Editing a nanobody against a Streptomyces carrier domain-containing protein

Target sequence (possibly one domain of the protein): MDTPQAAHDRDIAWRIGRQVRSLLAVPDALTDDELAWADLFDHGLTSKEALVLVAWLKDEFGVNVQPRVVWGDPYVAALTELVASGGNGR

Starting nanobody: QVQLQESGGGLVQAGGSLRLSCAAAGRPVSEINVGWFRQAPGKEREFVGTMLPVTAITYYADSVKGRFIISRDNAKNTVYLQMNSLKPEDTAVYYCAANPLRGLRLRSFDYWGQGTQVTVSS

This is the structural model for those sequences.
């Protein structure tokens, strides 16, 4: 059983993963865990999708993420860490 | 500037359990991505699993999911790999590795331990 904080963090990961699936050509057979650890450039991440993702993160979680952060670490798992830390690694 | 040292390897019967430790120095394990890898004789090194620093969310390779559990003890600055229901196919040298995330791709591990041998006999 997850603690409430652990359940909250897994929900963040799931929500980011769903948005990524809606933006990119992610195979249906790729599980959520596999997606979280997958290099999104391999699934068609471009500068356009990264800008959409940054805007969505602000709307959904209230975090400001620079597009260069997405380019440098293009993983659902990395975005989840960033959101959980409040966007600036506080 | 992260130093990692694995321990806890050994010989164990199939179906048994073993816990590996990865003691870290230089950075808190709550600030770095620590991953486990293994390399069997004649095979390429493969990813086993990882625990991310902020969320403590774990990810595992399909071959070990449900059998291996990663945990950590921040006070001891140590990450653990609990290996249950061991199979002869799990025989390998096990390495822990670290990626501090900042300025690096998530799966780019720059710091490595020396490795610890795990042998699972049938």
């Amino acid at each position: 059983m997850d603690t409430p904080q652990a359940a909250h963090d897994r929900d963040i990961a799931w929500r980011i993963g769903r948005q990524v699936r809606s933006l990119l050509a992610v195979p249906d057979a790729l599980t959520d865990d596999e997606l979280a650890w997958a290099d999104l450039f391999d699934h068609g991440l471009t500068s356009k999708e990264a800008l959409v993702l940054v805007a969505w993160l602000k709307d959904e979680f209230g975090v400001n993420v620079q597009p260069r952060v997405v380019w440098g670490d293009p993983y659902v798992a990395a975005l989840t860490e960033l959101v959980a830390s409040g966007g600036n690694g506080r | 500037q992260v130093q990692l040292q694995e321990s806890g390897g050994g010989l164990v019967q199939a179906g048994g359990s073993l816990r590996l430790s990865c003691a870290a120095a230089g950075r808190p394990v709550s600030e770095i991505n620590v991953g486990w890898f293994r390399q069997a004789p004649g095979k390429e090194r493969e990813f086993v699993g990882t625990m991310l620093p902020v969320t403590a969310i774990t990810y595992y390779a399909d071959s070990v999911k449900g059998r291996f559990i990663i945990s950590r003890d921040n006070a001891k600055n140590t990450v653990y790999l609990q290996m249950n229901s061991l199979k002869p196919e799990d025989t390998a040298v096990y390495y822990c590795a670290a990626n501090p995330l900042r300025g690096l791709r998530l799966r780019s591990f720059d710091y490595w331990g020396q490795g610890t041998q795990v042998t699972v006999s049938s």

The starting site spanned the target's W37, its D73 and Y75, and a helical stretch from A77 to S85 that includes E81. The nanobody met it mainly with CDR2 and CDR3. All structures and binding effects here were a model's predictions, and none was measured. Numbering is sequential along each chain, with no antibody scheme, and every edit was in the binder.

Variant 1 combined T58N in CDR2 with L106R in CDR3. T58 had no steady contact, while L106 lay against target W37 and Y75 and made a backbone hydrogen bond to target D73. This sequence was predicted to bind far more loosely, and the model could not place it reliably. A charge may have suited the aromatic patch poorly, though the two edits could not be separated.

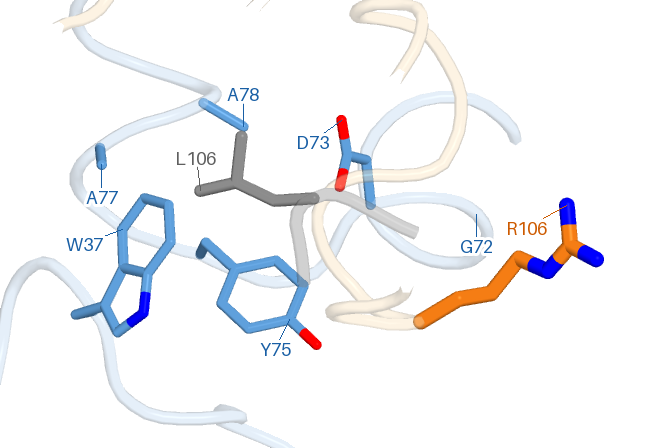
L106R overlaid on the earlier pose near target W37, D73 and Y75, with the old side chain gray, the new one orange and target residues blue. Each close-up shows one of several predicted models, with close polar atoms joined by dashes; only those that persist from model to model count as bonds in the text.

Variant 2 carried T55V in CDR2 and L101Y in CDR3. T55 touched target D9 and hydrogen-bonded to target E81 through both backbone and side chain, while L101 only grazed E81. Per the model, the pair probably lowered affinity greatly, and no dependable pose emerged. Valine resembles threonine in shape but lacks its hydroxyl, so a lost hydrogen bond was plausible, as was crowding by the tyrosine.

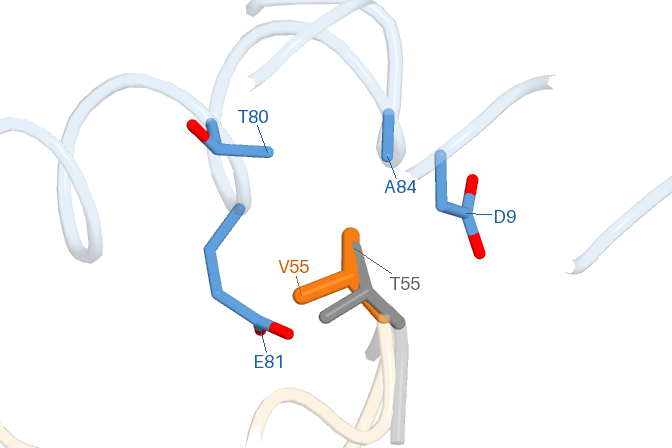
T55V with target D9, T80, E81 and A84.

Variant 3 was V54A in CDR2. The valine rested on target E81, A84 and S85, with a backbone hydrogen bond to E81. Versus the best design so far, still the starting one, it was predicted to bind worse. Its placement was uncertain, and the smaller side chain may have offered too little packing in this background.

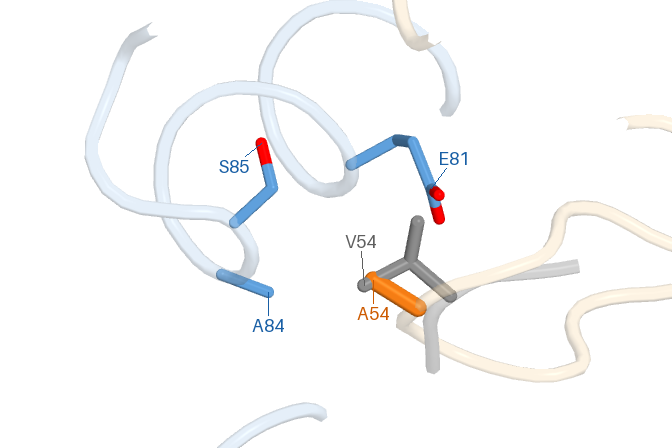
V54A with target E81, A84 and S85.

Variant 4 paired Y59K in CDR2 with R105P in CDR3. Y59 packed against target A36, W37 and A77, while R105 brushed target F41 and G72 through Y75. The predicted binding outlook was positive, and this became the best design so far. The pose shifted, with K59 on W37 and P105 against target D73 and A78. Binder R107 gained packing and a hydrogen bond to the backbone of target G72. Proline may have steadied the loop, and lysine may have suited the acidic surroundings, but neither was tested alone.

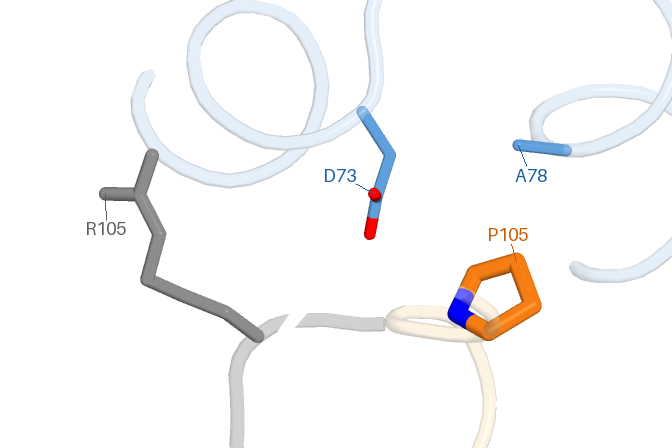
R105P with target D73 and A78, the old binder laid onto the new pose.

Variant 5 added I57L in CDR2 and P105A. I57 touched target W37, A77 and T80, and P105 touched target D73 and A78. The sequence containing both was predicted to bind more loosely. L57 kept only A77, A105 traded its packing for a backbone hydrogen bond to D73, and binder R107 lost target G72. Either the altered branching at 57 or a more flexible CDR3 could have been responsible.

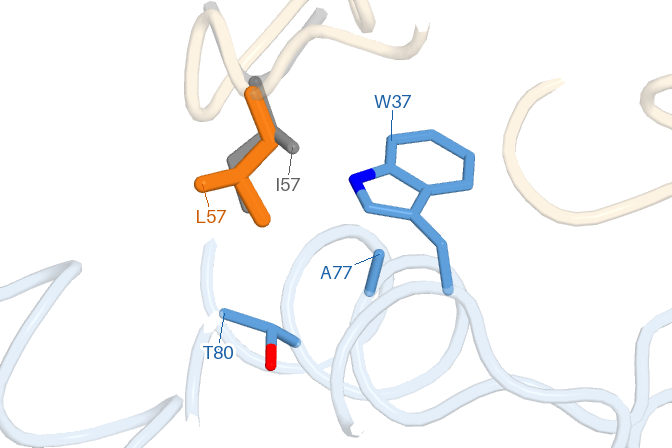
I57L with target W37, A77 and T80.

Variant 6 combined K59Y with R107S. K59 lay on target W37, while R107 touched target G72 and D73 and hydrogen-bonded to the G72 backbone. The model suggested that these edits lowered affinity. Y59 still met W37 and binder R102 gained target S85, but S107 had no steady partner. Serine was perhaps too short to reach the surface, though the tyrosine could also have contributed.

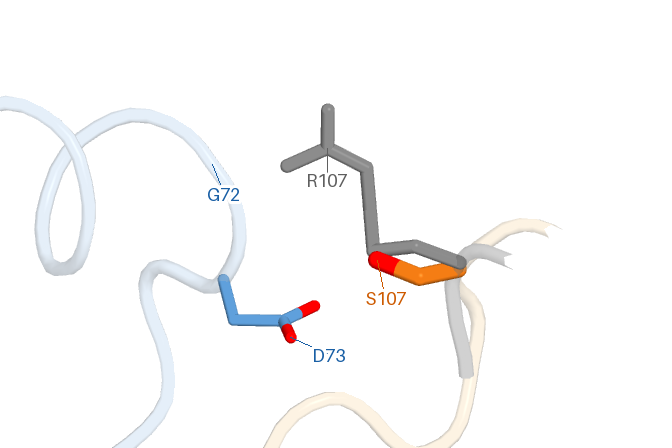
R107S with target G72 and D73.

Variant 7 put V54A and L106I on the variant 4 background. V54 still touched target E81, A84 and S85, while L106 touched target W37. Versus the best design so far, it was predicted to bind better, and both edits were carried forward. A54 kept the backbone bond to E81 and contact with A84 and S85. I106 held W37 and added target A78 and D73, including a backbone hydrogen bond to D73. Binder R107 moved its packing from target G72 to Y75, and binder P105 lost D73. Since V54A had fared worse earlier, the isoleucine's wider contact was an appealing explanation, but the background had also changed.

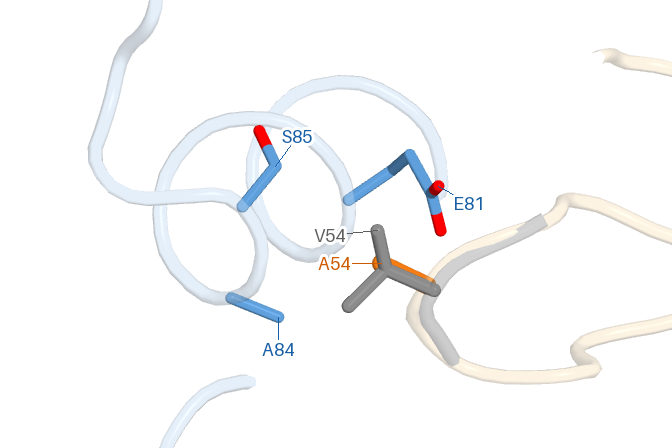
V54A with target E81, A84 and S85.

Variant 8 was P53A in CDR2, replacing a proline that rested on target E81. Its modelled binding outlook was strongly negative. A53 formed a backbone hydrogen bond to E81, which proline, having no amide hydrogen, cannot donate. That bond evidently did not make up for losing the ring, which probably both packed and held the loop in shape.

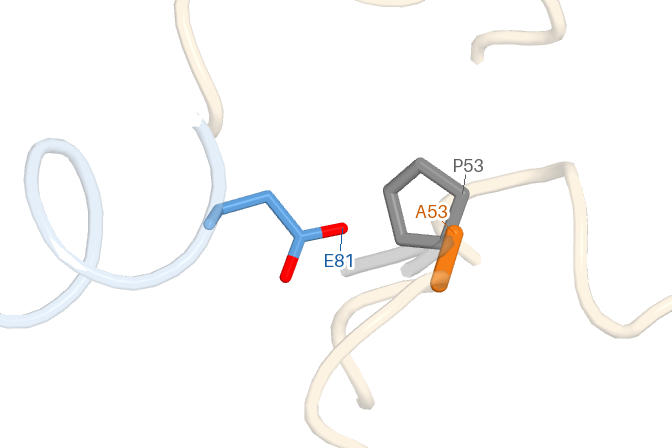
P53A with target E81.

Variant 9 joined P53A to R107K. P53 touched target E81, and R107 hydrogen-bonded to target Y75 and the G72 backbone while packing on Y75. This sequence was expected to bind far more loosely. A53 again bonded to E81, and K107 kept only the Y75 packing. Binder T50 gained target W37, but binder A54 and I57 lost target A84 and A77, respectively. P53A alone had produced a large drop, so the lysine's effect was unclear.

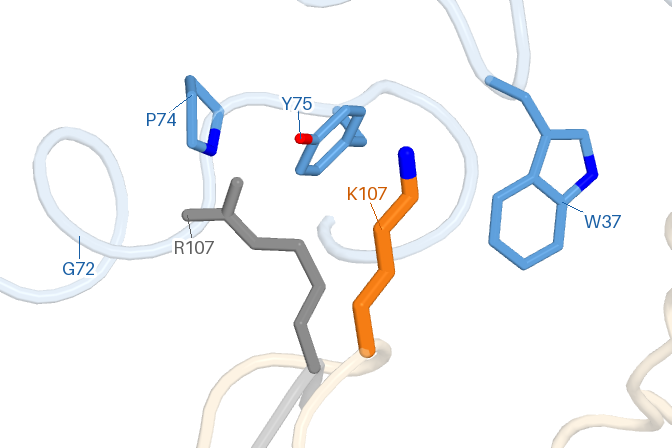
R107K with target W37, G72, P74 and Y75.

Variant 10 carried K59Y and, in CDR3, L104R. K59 touched target W37, and L104 only skimmed target R90. Per the model, affinity probably fell sharply. In a shifted pose, Y59 spread over target D33, A36, W37 and A77, while R104 grazed target D73. Binder F47 and T50 gained W37, but binder A54 and T55 lost packing on the helix, and binder D62 came near the like-charged target E34. Lost helix contact and charge repulsion may have outweighed the extra packing.

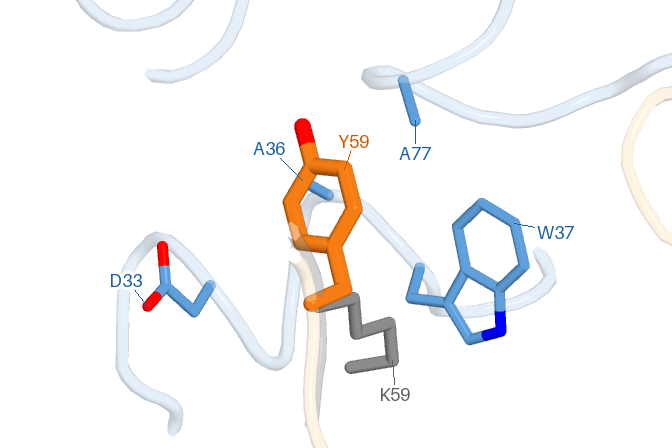
K59Y with target D33, A36, W37 and A77, the old binder laid onto the new pose.

Variant 11 made two CDR2 edits, L52K and T58L. L52 bridged target W37, A77 and E81, and T58 by now had a backbone hydrogen bond to W37. Against the best design so far, predicted binding was far worse, with no trustworthy pose. Placing a charge in the middle of the hydrophobic contact was a likely cost, although T58L was not tested separately.

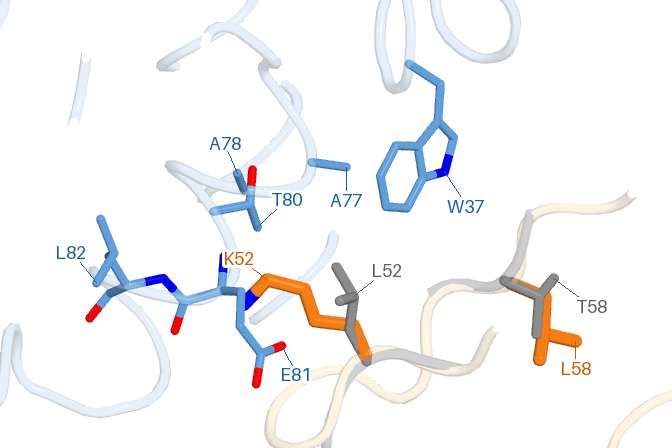
L52K and T58L overlaid on the earlier pose near target W37, A77 and E81.

Variant 12 paired K59V with G103M in CDR3. K59 lay on target W37, and G103 had no steady contact. The computed binding outlook was very poor, and the model did not settle on a pose. Valine would have lacked lysine's reach and charge, and methionine might have resisted a backbone turn that glycine allowed.

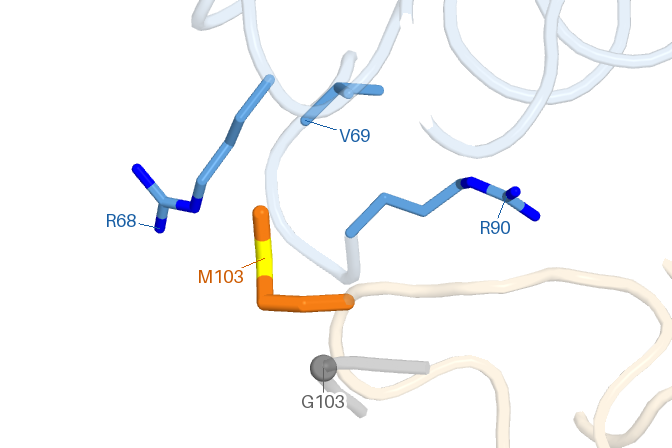
G103M with target R68, V69 and R90.

Variant 13 combined K59A and L104T, replacing a lysine on target W37 and a leucine at the very edge of target R90. The sequence was predicted to bind far more loosely and could not be positioned with confidence. Alanine probably gave up the W37 contact, but the threonine might have mattered as much.

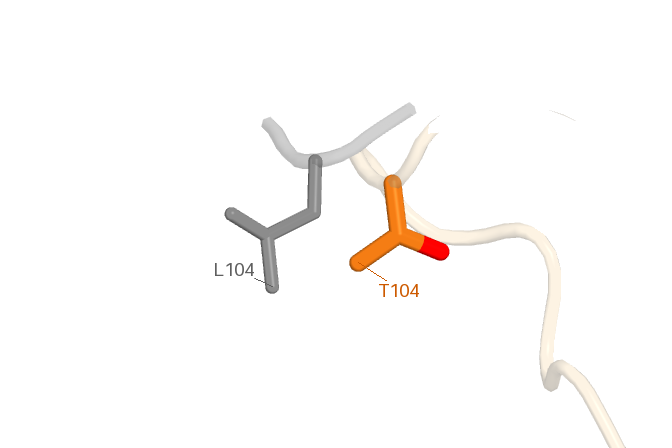
L104T, with no target residue close enough to be drawn.

Variant 14 was R107L alone. The arginine packed against target Y75 and hydrogen-bonded to it and to the G72 backbone. The model indicated that this edit probably boosted affinity, and it became the best design so far. L107 lay on target W37, while binder A54 lost target S85. Nonpolar packing on the tryptophan seemed to be worth more than the arginine's hydrogen bonds, which would have competed with water.

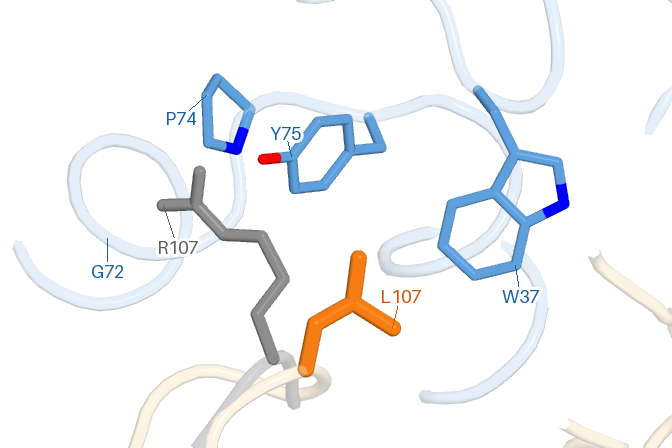
R107L with target W37, G72, P74 and Y75.

Variant 15 was L104F. The leucine made only glancing contact with target D73 and R90. Versus the best design so far, it was predicted to bind far worse, and no reliable pose was found. Such faint contacts did not explain the drop, and L104 may instead have helped shape CDR3.

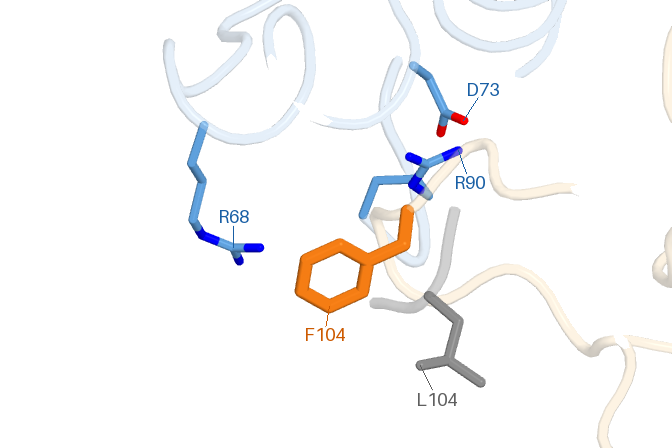
L104F overlaid on the earlier pose near target R68, D73 and R90.

Variant 16 combined P53I and I57A. P53 touched target E81, and I57 covered target W37, A77 and T80. The predicted outlook for binding was strongly negative. I53 made a backbone hydrogen bond to E81, A57 lost all steady contact, and binder T55 stopped packing on E81. Loss of the ring and of the isoleucine's bulk could both have contributed.

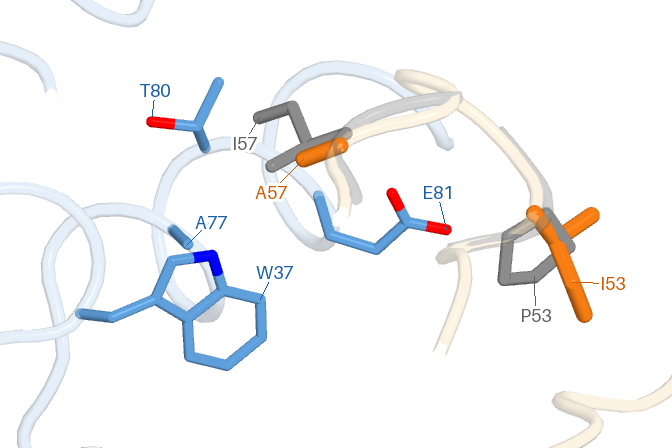
I57A and P53I with target W37, A77, T80 and E81.

Variant 17 was P53T, again replacing the proline against target E81. The sequence containing it was predicted to bind more loosely. T53 formed the backbone bond to E81, and binder A54 regained target S85. As with alanine, new contacts apparently failed to replace the proline's fit and rigidity.

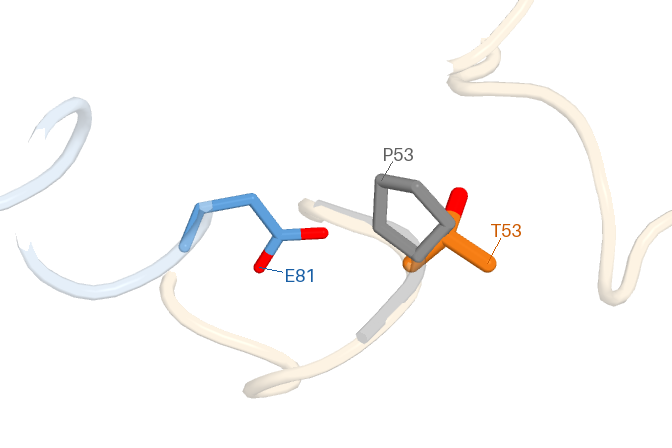
P53T with target E81.

Variant 18 paired L104F with L107M. L104 brushed target D73 and R90, and L107 rested on target W37. Per the model, these edits probably lowered affinity greatly. The pose shifted, neither new residue held a steady contact, and binder I106 lost target A78. L104F had already caused a large drop by itself, so methionine could not be judged.

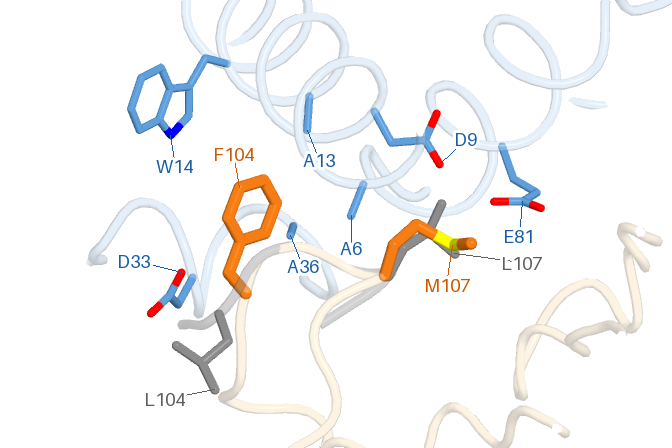
L104F and L107M with target D9, W14, D33 and E81, the old binder laid onto the new pose.

The best design overall was variant 14, carrying V54A, Y59K, R105P, L106I and R107L. It was predicted to bind far better than the start, with a confidently modelled interface.

Final nanobody: QVQLQESGGGLVQAGGSLRLSCAAAGRPVSEINVGWFRQAPGKEREFVGTMLPATAITKYADSVKGRFIISRDNAKNTVYLQMNSLKPEDTAVYYCAANPLRGLPILSFDYWGQGTQVTVSS

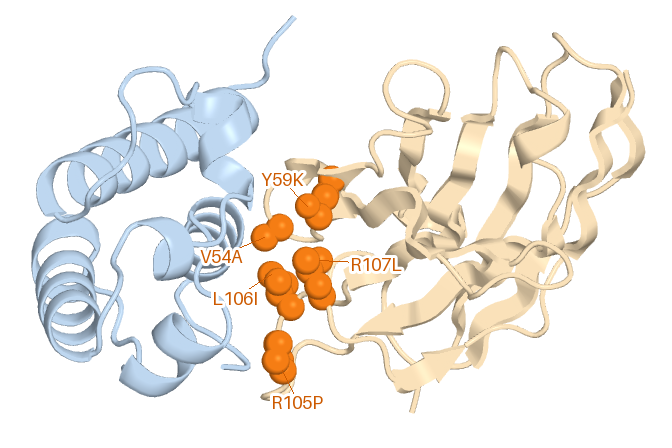
The final complex, with the target pale blue, the binder pale orange and side chains that differ from the start as orange spheres.

The predictions favored a binder that covered target W37 and A77 with aliphatic side chains. Binder L52 and I57 touched both, while L107 and the long side chain of K59 added packing on W37, and the T58 backbone hydrogen-bonded to it. At target E81, they favored proline at binder 53, a backbone hydrogen bond from 54, and threonine at 55 bonding through both hydroxyl and backbone. At target D73 and A78, they favored a branched hydrophobic residue, I106, preceded by P105. Several of these preferences rested only on paired edits.

The clearest things to avoid were replacing binder P53, even for a new hydrogen bond, and putting phenylalanine at 104, where every variant without leucine was predicted to bind far worse. With less certainty, the predictions also disfavored charges at binder 52 or 106 and short side chains at 57, 59 or 107.